The target is an archaeal DUF1805 domain-containing protein: MVFIEQIKLKGGIALGLKFEMQHASLIVVKAERGFVMCGYLDISTAEKLGDVAVRVSGVNTFEDVLTAEVKSITPQAKELGITLGMRAKDALELMF

The starting binder is an antibody Fv: VH: QVQLVQSGAEVKKPGSSVKVSCKASGYTISRYEMHWVRQAPGQGLEWIGYIFLRLGSTEYNQKFKDKATITADESTNTAYMELSSLRSEDTAVYYCARNDGYGLYWGQGTLVTVSS VL: DIQMTQSPSTLSASVGDRVTITCSASSSVDFLHWYQQKPGKAPKLLIYTVSKLASGVPARFSGSGSGTEFTLTISSLQPDDFATYYCHQYGGGSLTFGQGTKVEVK

Structure prediction before any mutation:
Amino acid sequence: MVFIEQIKLKGGIALGLKFEMQHASLIVVKAERGFVMCGYLDISTAEKLGDVAVRVSGVNTFEDVLTAEVKSITPQAKELGITLGMRAKDALELMF
Amino acid sequence: QVQLVQSGAEVKKPGSSVKVSCKASGYTISRYEMHWVRQAPGQGLEWIGYIFLRLGSTEYNQKFKDKATITADESTNTAYMELSSLRSEDTAVYYCARNDGYGLYWGQGTLVTVSS
Amino acid sequence: DIQMTQSPSTLSASVGDRVTITCSASSSVDFLHWYQQKPGKAPKLLIYTVSKLASGVPARFSGSGSGTEFTLTISSLQPDDFATYYCHQYGGGSLTFGQGTKVEVK
């Protein structure tokens, strides 16, 4: 099953994409200038592409993503003030 | 090149207050978390709290909620920490520290001595 | 809050020794960092995210571990390495430090 959802935040509207895999969901939440990825995705690839990206783990719903703590960041995300351990909702706010 | 330069040492009486400043250069303080950490003589490091102006957030270690007030002034690129109702056990070196995404980068520290 | 316990509290060593410092957490930790502090100086970041060396840190420093157990290793102690070392974590909206390990001249 595929789910697409608009997620209203203080700084703007993010777009959530969820694709149900076998044992977990592939989840991404995209803001204006970057995105949050789940554990299925590779942060080093996003870094090589020059993306503003952060990675969280252990998430199955869009609400899980928003409350999760950032586990890794790309250099471009770091330049926006995003930090390891930051709530992903706050990281998304810095991406508007 | 990023620098954090703190105000000079203070000697205070019990019951008074002190305001320590931390002037940043080489970056805009509103763009990153600014933390405060203390170290009592011969003791370890103790996190006080942080301010992040761009997110409009201020967070405190529960131990310090009634003791410390963290503020910042974008126009002077300076963060402040005010300590109230000083006691002798508040004698410590107080550090500001910027979280650059990977870890803390520290100012030189400010010694606050509380004695009668 | 997650409690961070370092071992040993004090370590006597000679130049050239292999030095190992451990940090145990009361629950699982993802973001463990190590700081070096010399007397009268501010702490300096050595290692972030368990094992990644901060800029300008010599290769003789390394970090390892996962879950609740973490290790800082100095492969061959140099005179500049006599200092106090702190582990540090961020989790659950708060930051905690280990109590420190002083590495001193034997």

Numbering runs sequentially along each chain. Binder residues are marked heavy or light, and unmarked residues belong to the target. All structures and binding effects are computed predictions, and none is measured.

The site spans the strand residues E69 to I73, the stretch from K78 to R87, and a helix bearing D90, E93 and L94. Initially, heavy CDR-H2 lies against that helix, while heavy D100 forms a salt bridge with K78, heavy G101 bonds backbone to backbone with L84, and heavy Y102 rests against I73 and K78. Light D30 and light F31 flank K71. Each variant is built on and compared with the baseline, the best design up to that point.

## Heavy R31N, heavy Y32F, light G91S

Checked in silico, heavy R31N, heavy Y32F and light G91S together look like an upgrade. Light S91 supplies a hydrogen bond to E69, which glycine only grazed. Heavy F32 stays against G81 but, lacking a hydroxyl, gives up the bond to the K78 backbone, and heavy position 31 remains peripheral. The serine bond is a plausible source of the gain, though it is not tested alone. This variant becomes the baseline.

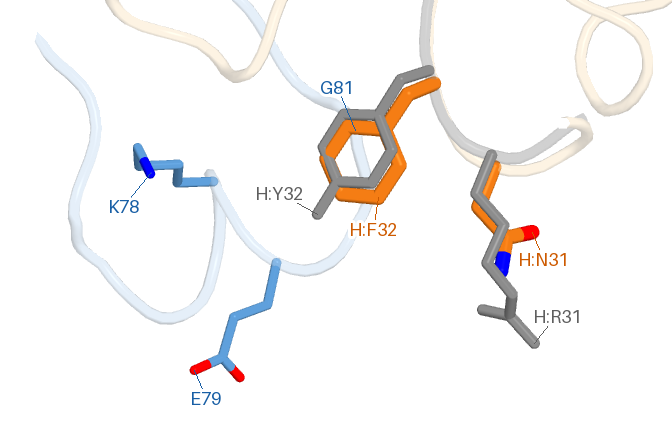
Heavy Y32F and heavy R31N near K78, E79 and G81, with old side chains gray, new ones orange and target residues blue. The close-ups each come from a single predicted structure, whose polar contacts are dashed; the discussion ignores those that don't recur across predictions.

## Heavy L55I, light Y90T

With heavy L55I and light Y90T, the predicted association deteriorates. Isoleucine still meets D90 and L94, but the small threonine loses the tyrosine's faint contact with T83, L84 and G85. Backbone hydrogen bonds from heavy R54 to L94 and heavy D100 to K78 also disappear, suggesting a shifted fit. The baseline stands.

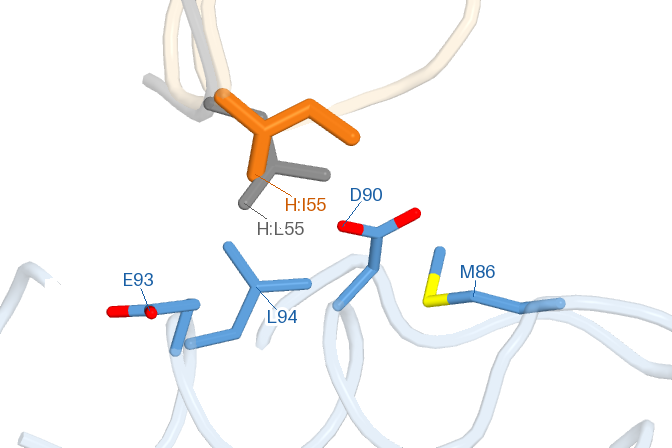
Heavy L55I beside M86, D90, E93 and L94.

## Light F31Y, light G92S

In the model, light F31Y and light G92S leave the binder about as adherent as before. The tyrosine hydrogen-bonds to the V70 backbone and trades contact with L84 for G85. Light S92 keeps the bond to E69 and adds a backbone bond with G85. These bonds may only repay the cost of removing polar groups from water, and neither mutation is kept.

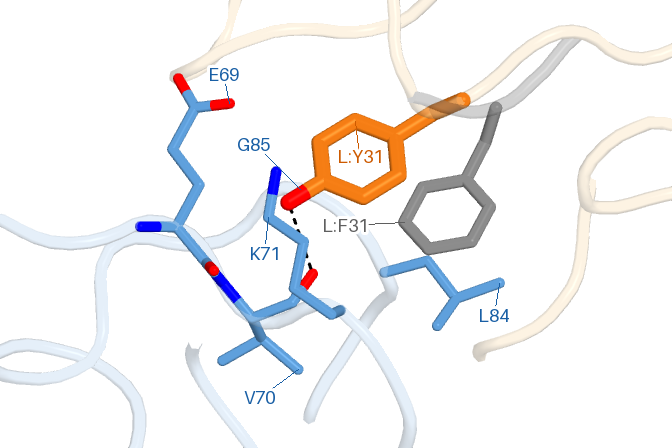
Light F31Y among E69, V70, K71, L84 and G85.

## Heavy N31P, heavy G101L, heavy Y102N

When heavy N31P, heavy G101L and heavy Y102N are tried, predicted binding drops sharply. The complex cannot be modelled reliably, so only the old contacts offer clues. Heavy G101 approached closely enough to bond with the L84 backbone, and heavy Y102 covered I73, K78 and L84. Leucine may crowd that approach, asparagine cannot replace an aromatic surface, and proline could distort CDR-H1. The variant is discarded.

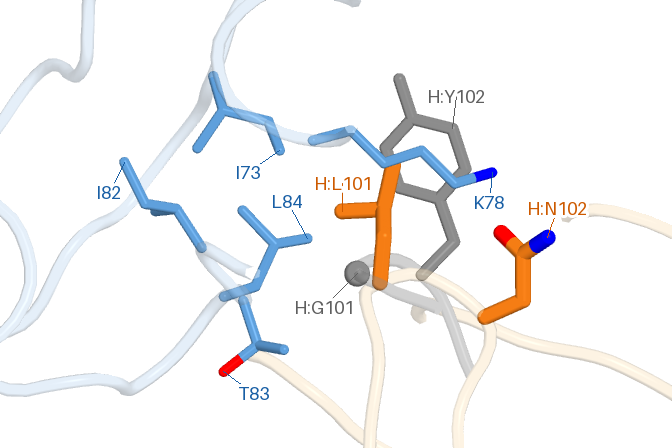
Heavy G101L and heavy Y102N with I73, K78, I82, T83 and L84.

## Heavy R54V, light S91D

Introduced into the baseline, heavy R54V and light S91D severely impair predicted binding. Valine removes a positive charge near R33 and still touches L94, but loses arginine's hydrogen bond to the L94 backbone. Aspartate replaces the serine bond to E69 with a nearby like charge, which is probably repulsive. Heavy D100 also loses its backbone bond to K78. Neither mutation is retained.

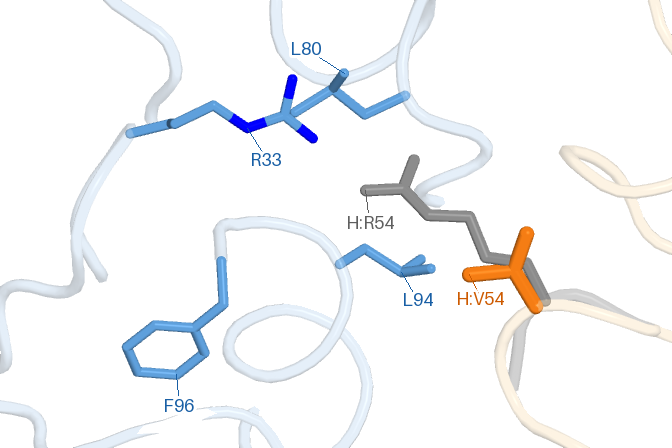
Heavy R54V near R33, L80, L94 and F96.

## Heavy L55S, light G92N

Evaluated computationally, heavy L55S with light G92N looks like a major downgrade. No dependable binding arrangement emerges. Serine would remove most of the nonpolar surface that leucine laid against D90 and L94, while asparagine adds a side chain where the glycine backbone bonded to E69. This variant cannot separate the two effects, and the baseline is unchanged.

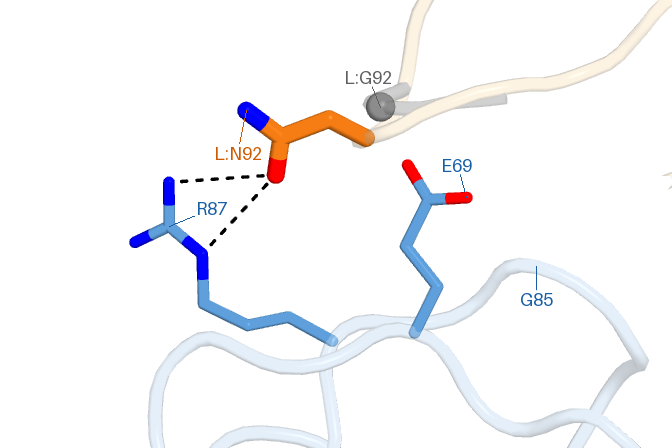
Light G92N beside E69, G85 and R87.

## Heavy N31L, heavy L55V

With heavy N31L and heavy L55V, the modelled association seems to deteriorate greatly. The binder's placement is too uncertain to assign new contacts. Heavy N31 only brushed L80 and G81, whereas heavy L55 sat against the helix, which a shorter valine branched near its backbone may reach poorly. Both mutations are dropped.

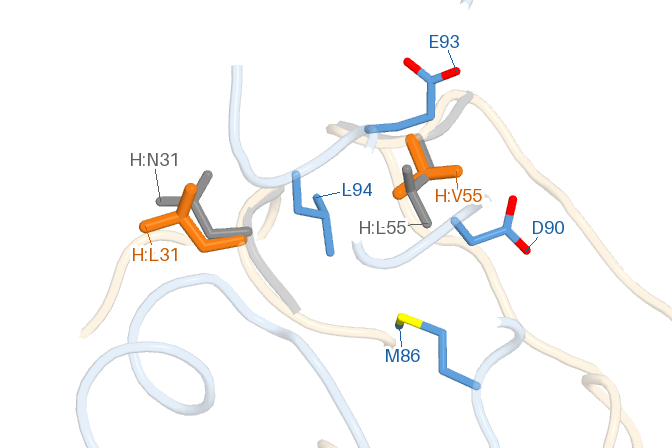
Heavy L55V and heavy N31L, shown with M86, D90, E93 and L94.

## Heavy N99S, light D30N

Heavy N99S and light D30N render the binder less adherent in the prediction. Serine no longer reaches T83, and neutral light N30 reduces the salt bridge with K71 to a hydrogen bond. New contacts form with T83, V70 and L84, but heavy R54 and heavy D100 lose their backbone bonds to L94 and K78. The result is consistent with K71 preferring an acidic partner. The baseline stays.

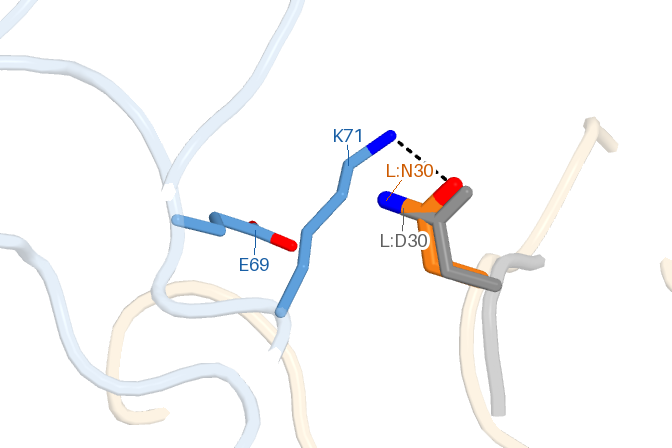
Light D30N next to E69 and K71.

## Heavy G101A, light T49R

On trying heavy G101A and light T49R, binding falls steeply according to the model. Alanine touches I73 and K78 but loses the backbone bond with L84, against which the new arginine now lies. Heavy Y102 leaves I73, heavy N99 leaves T83, and heavy D100 loses its backbone bond to K78, despite light-chain gains at G85. As with the earlier leucine, a side chain at heavy position 101 may displace CDR-H3, although arginine could contribute. The pair is set aside.

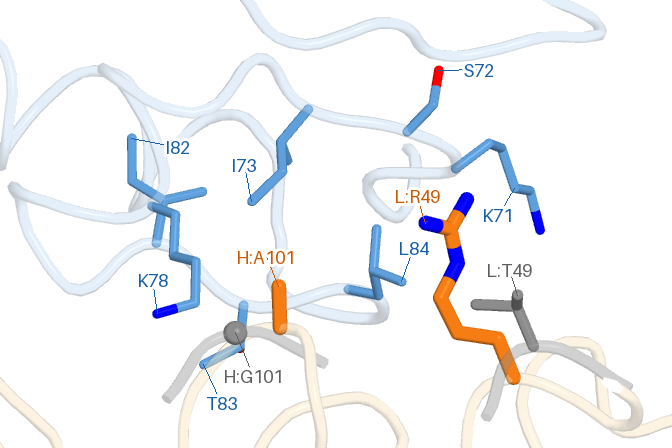
Heavy G101A and light T49R with K71, S72, I73, K78, I82, T83 and L84.

## Heavy L55F, heavy D100L

Placed in the baseline, heavy L55F and heavy D100L greatly weaken computed binding. The model yields no trustworthy complex. Leucine cannot form aspartate's salt bridge with K78, and a rigid phenyl ring may fit poorly against D90 and L94. Either could explain the loss, and neither is carried forward.

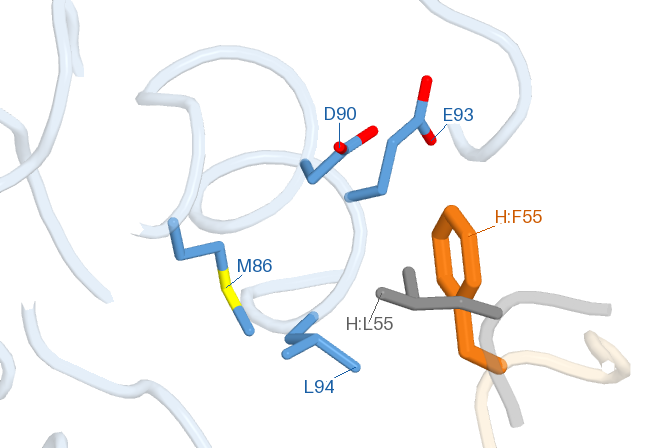
Heavy L55F against M86, D90, E93 and L94.

## Heavy F32N, light G92N

In silico, heavy F32N with light G92N looks neutral. Heavy N32 retains only slight contact with G81, light N92 preserves the backbone bond to E69, and heavy R54 regains a bond to the L80 backbone. The ring at heavy position 32 thus seems dispensable. Tolerance of light G92N here also points to heavy L55S as the likelier problem in their earlier pairing. The baseline is retained.

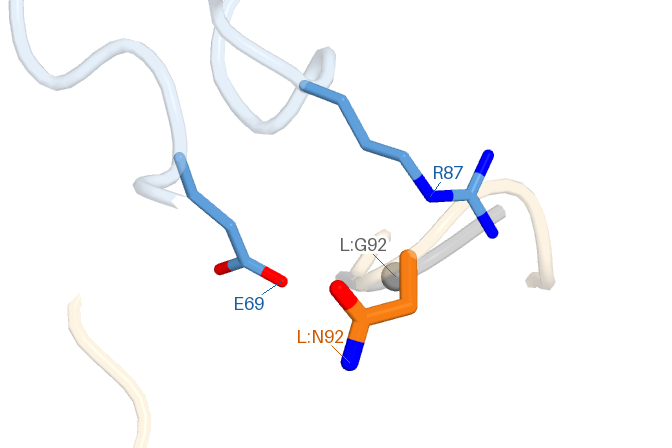
Light G92N with E69 and R87.

## Heavy R54N, heavy L55M

With heavy R54N and heavy L55M, the predicted association declines markedly. Methionine keeps D90 and L94 and extends to E93, but asparagine hardly reaches L94 and loses the bond to its backbone. New contacts with E79 and L84 accompany looser contact between light D30 and K71. As with valine, shortening heavy position 54 may cost more than removing its charge near R33 saves. The variant is not kept.

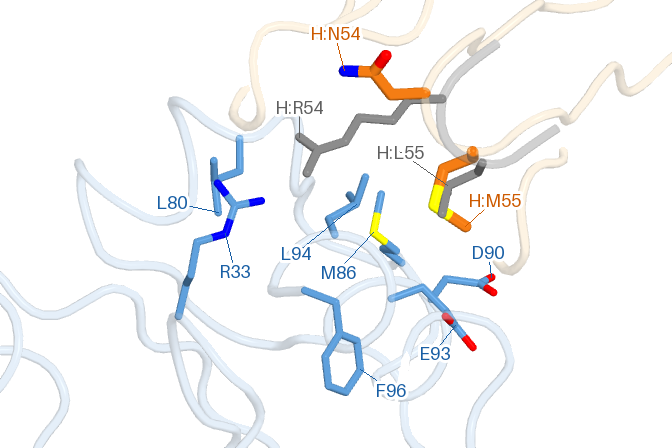
Heavy L55M and heavy R54N among R33, L80, M86, D90, E93, L94 and F96.

## Heavy R54Y, heavy L55S, light S91N

Heavy R54Y, heavy L55S and light S91N make the modelled binder far less adherent. Its position on the target is unresolved. The mutations alter both CDR-H2 side chains that hold L94 as well as the serine that bonds to E69, so no single cause can be assigned. The baseline again stands.

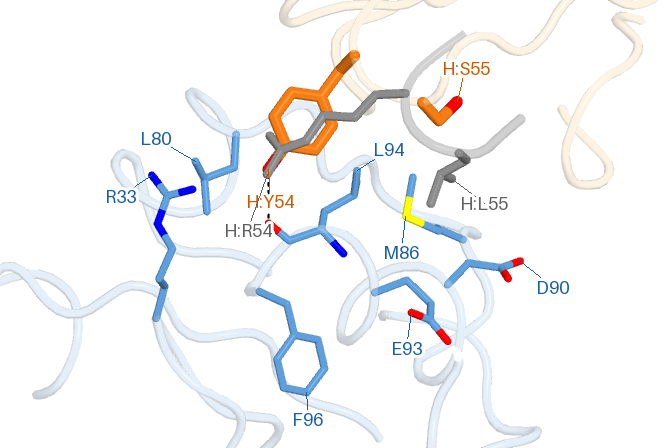
Heavy R54Y and heavy L55S, shown with R33, L80, M86, D90, E93, L94 and F96.

## Heavy R54K, light G92L

When heavy R54K and light G92L are tried, predicted binding rises. Lysine stays against L94 and near R33 without arginine's backbone hydrogen bond, so that bond appears nonessential. Light L92 exchanges the bond to E69 for a backbone bond with G85 and lies against E69 and R87, while light F31 also reaches E69. Leucine may cover the aliphatic stems of these charged residues, adding surface that glycine, serine and asparagine do not. Credit cannot be divided, and both mutations enter the baseline.

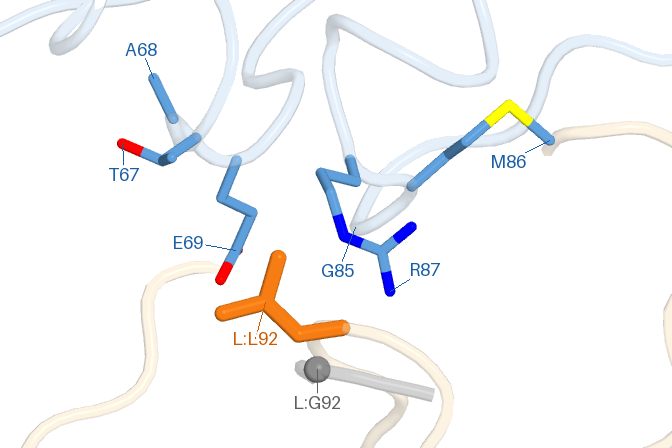
Light G92L among T67, A68, E69, G85, M86 and R87.

## Heavy F52L, light L32I

Added to this baseline, heavy F52L and light L32I boost predicted binding. Their own contacts do not explain why: heavy L52 only skims M86 and L94, where phenylalanine met both and G81, and light position 32 has no persistent target contact before or after. Elsewhere, heavy E33 gains a hydrogen bond to T83, heavy E59 a salt bridge with R87, and heavy L55 contact with E93, while light F31 leaves G85. The smaller residue may let its neighbours settle closer. This variant becomes the baseline.

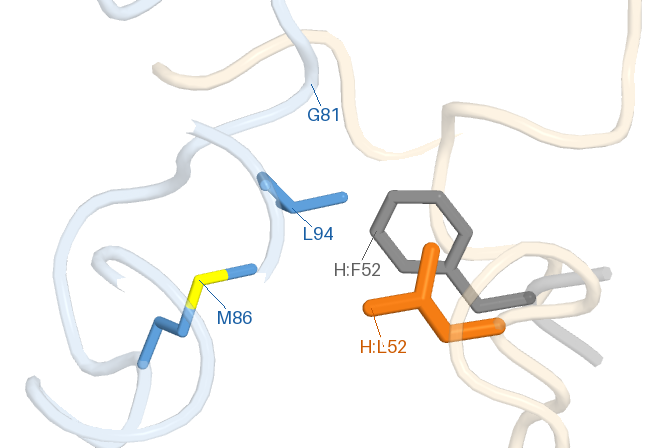
Heavy F52L near G81, M86 and L94.

## Heavy N31T, heavy E33Q

Assessed computationally, heavy N31T with heavy E33Q makes little difference. Threonine rests against L80, which asparagine only grazed, and heavy L52 closes on L94, but glutamine loses the hydrogen bond to T83. These changes may offset one another, and neither mutation is adopted.

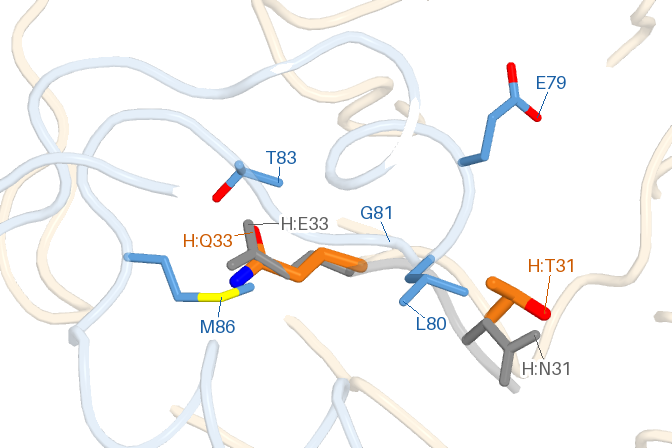
Heavy N31T and heavy E33Q with E79, L80, G81, T83 and M86.

## What the predictions favor

The best design carries heavy R31N, Y32F, F52L and R54K with light L32I, G91S and G92L. It is predicted to bind far better than the starting Fv, with a confidently modelled interface.

Its sequence is: VH: QVQLVQSGAEVKKPGSSVKVSCKASGYTISNFEMHWVRQAPGQGLEWIGYILLKLGSTEYNQKFKDKATITADESTNTAYMELSSLRSEDTAVYYCARNDGYGLYWGQGTLVTVSS VL: DIQMTQSPSTLSASVGDRVTITCSASSSVDFIHWYQQKPGKAPKLLIYTVSKLASGVPARFSGSGSGTEFTLTISSLQPDDFATYYCHQYSLGSLTFGQGTKVEVK

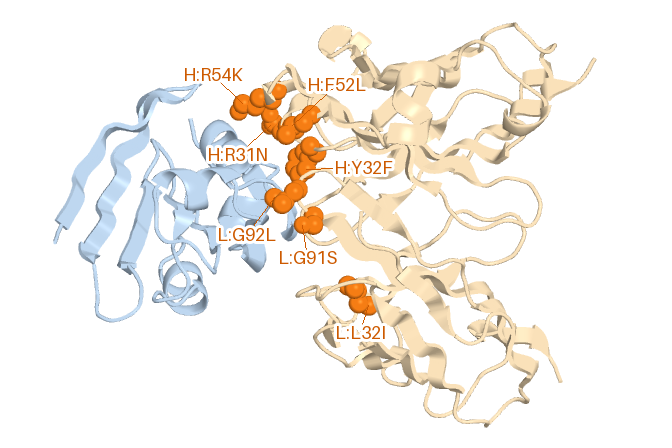
The final complex, with the target pale blue, the binder pale orange and side chains that differ from the start as orange spheres.

Because every variant combines mutations, preferences at single positions remain inferences. The predictions favor acidic partners for the target's basic residues: heavy D100 for K78, light D30 for K71 and heavy E59 for R87. In CDR-H3, they favor heavy N99 against T83, glycine at heavy position 101 for a close approach to L84, and aromatic heavy Y102 over I73, K78 and L84.

At the helix, the models prefer a long, flexible, basic residue at heavy position 54, despite nearby R33, and leucine at heavy position 55, where every replacement belongs to a poorer variant. The smaller heavy L52 accompanies a better predicted fit. On the light chain, they favor an aromatic ring at position 31, tyrosine at 90, a small neutral hydrogen-bond donor at 91 and leucine at 92. Heavy positions 31 and 32 appear more permissive. The changes to avoid are neutralizing the partners of K71 and K78, placing an acid at light position 91 beside E69, shortening the side chains that hold L94, and adding bulk at heavy G101.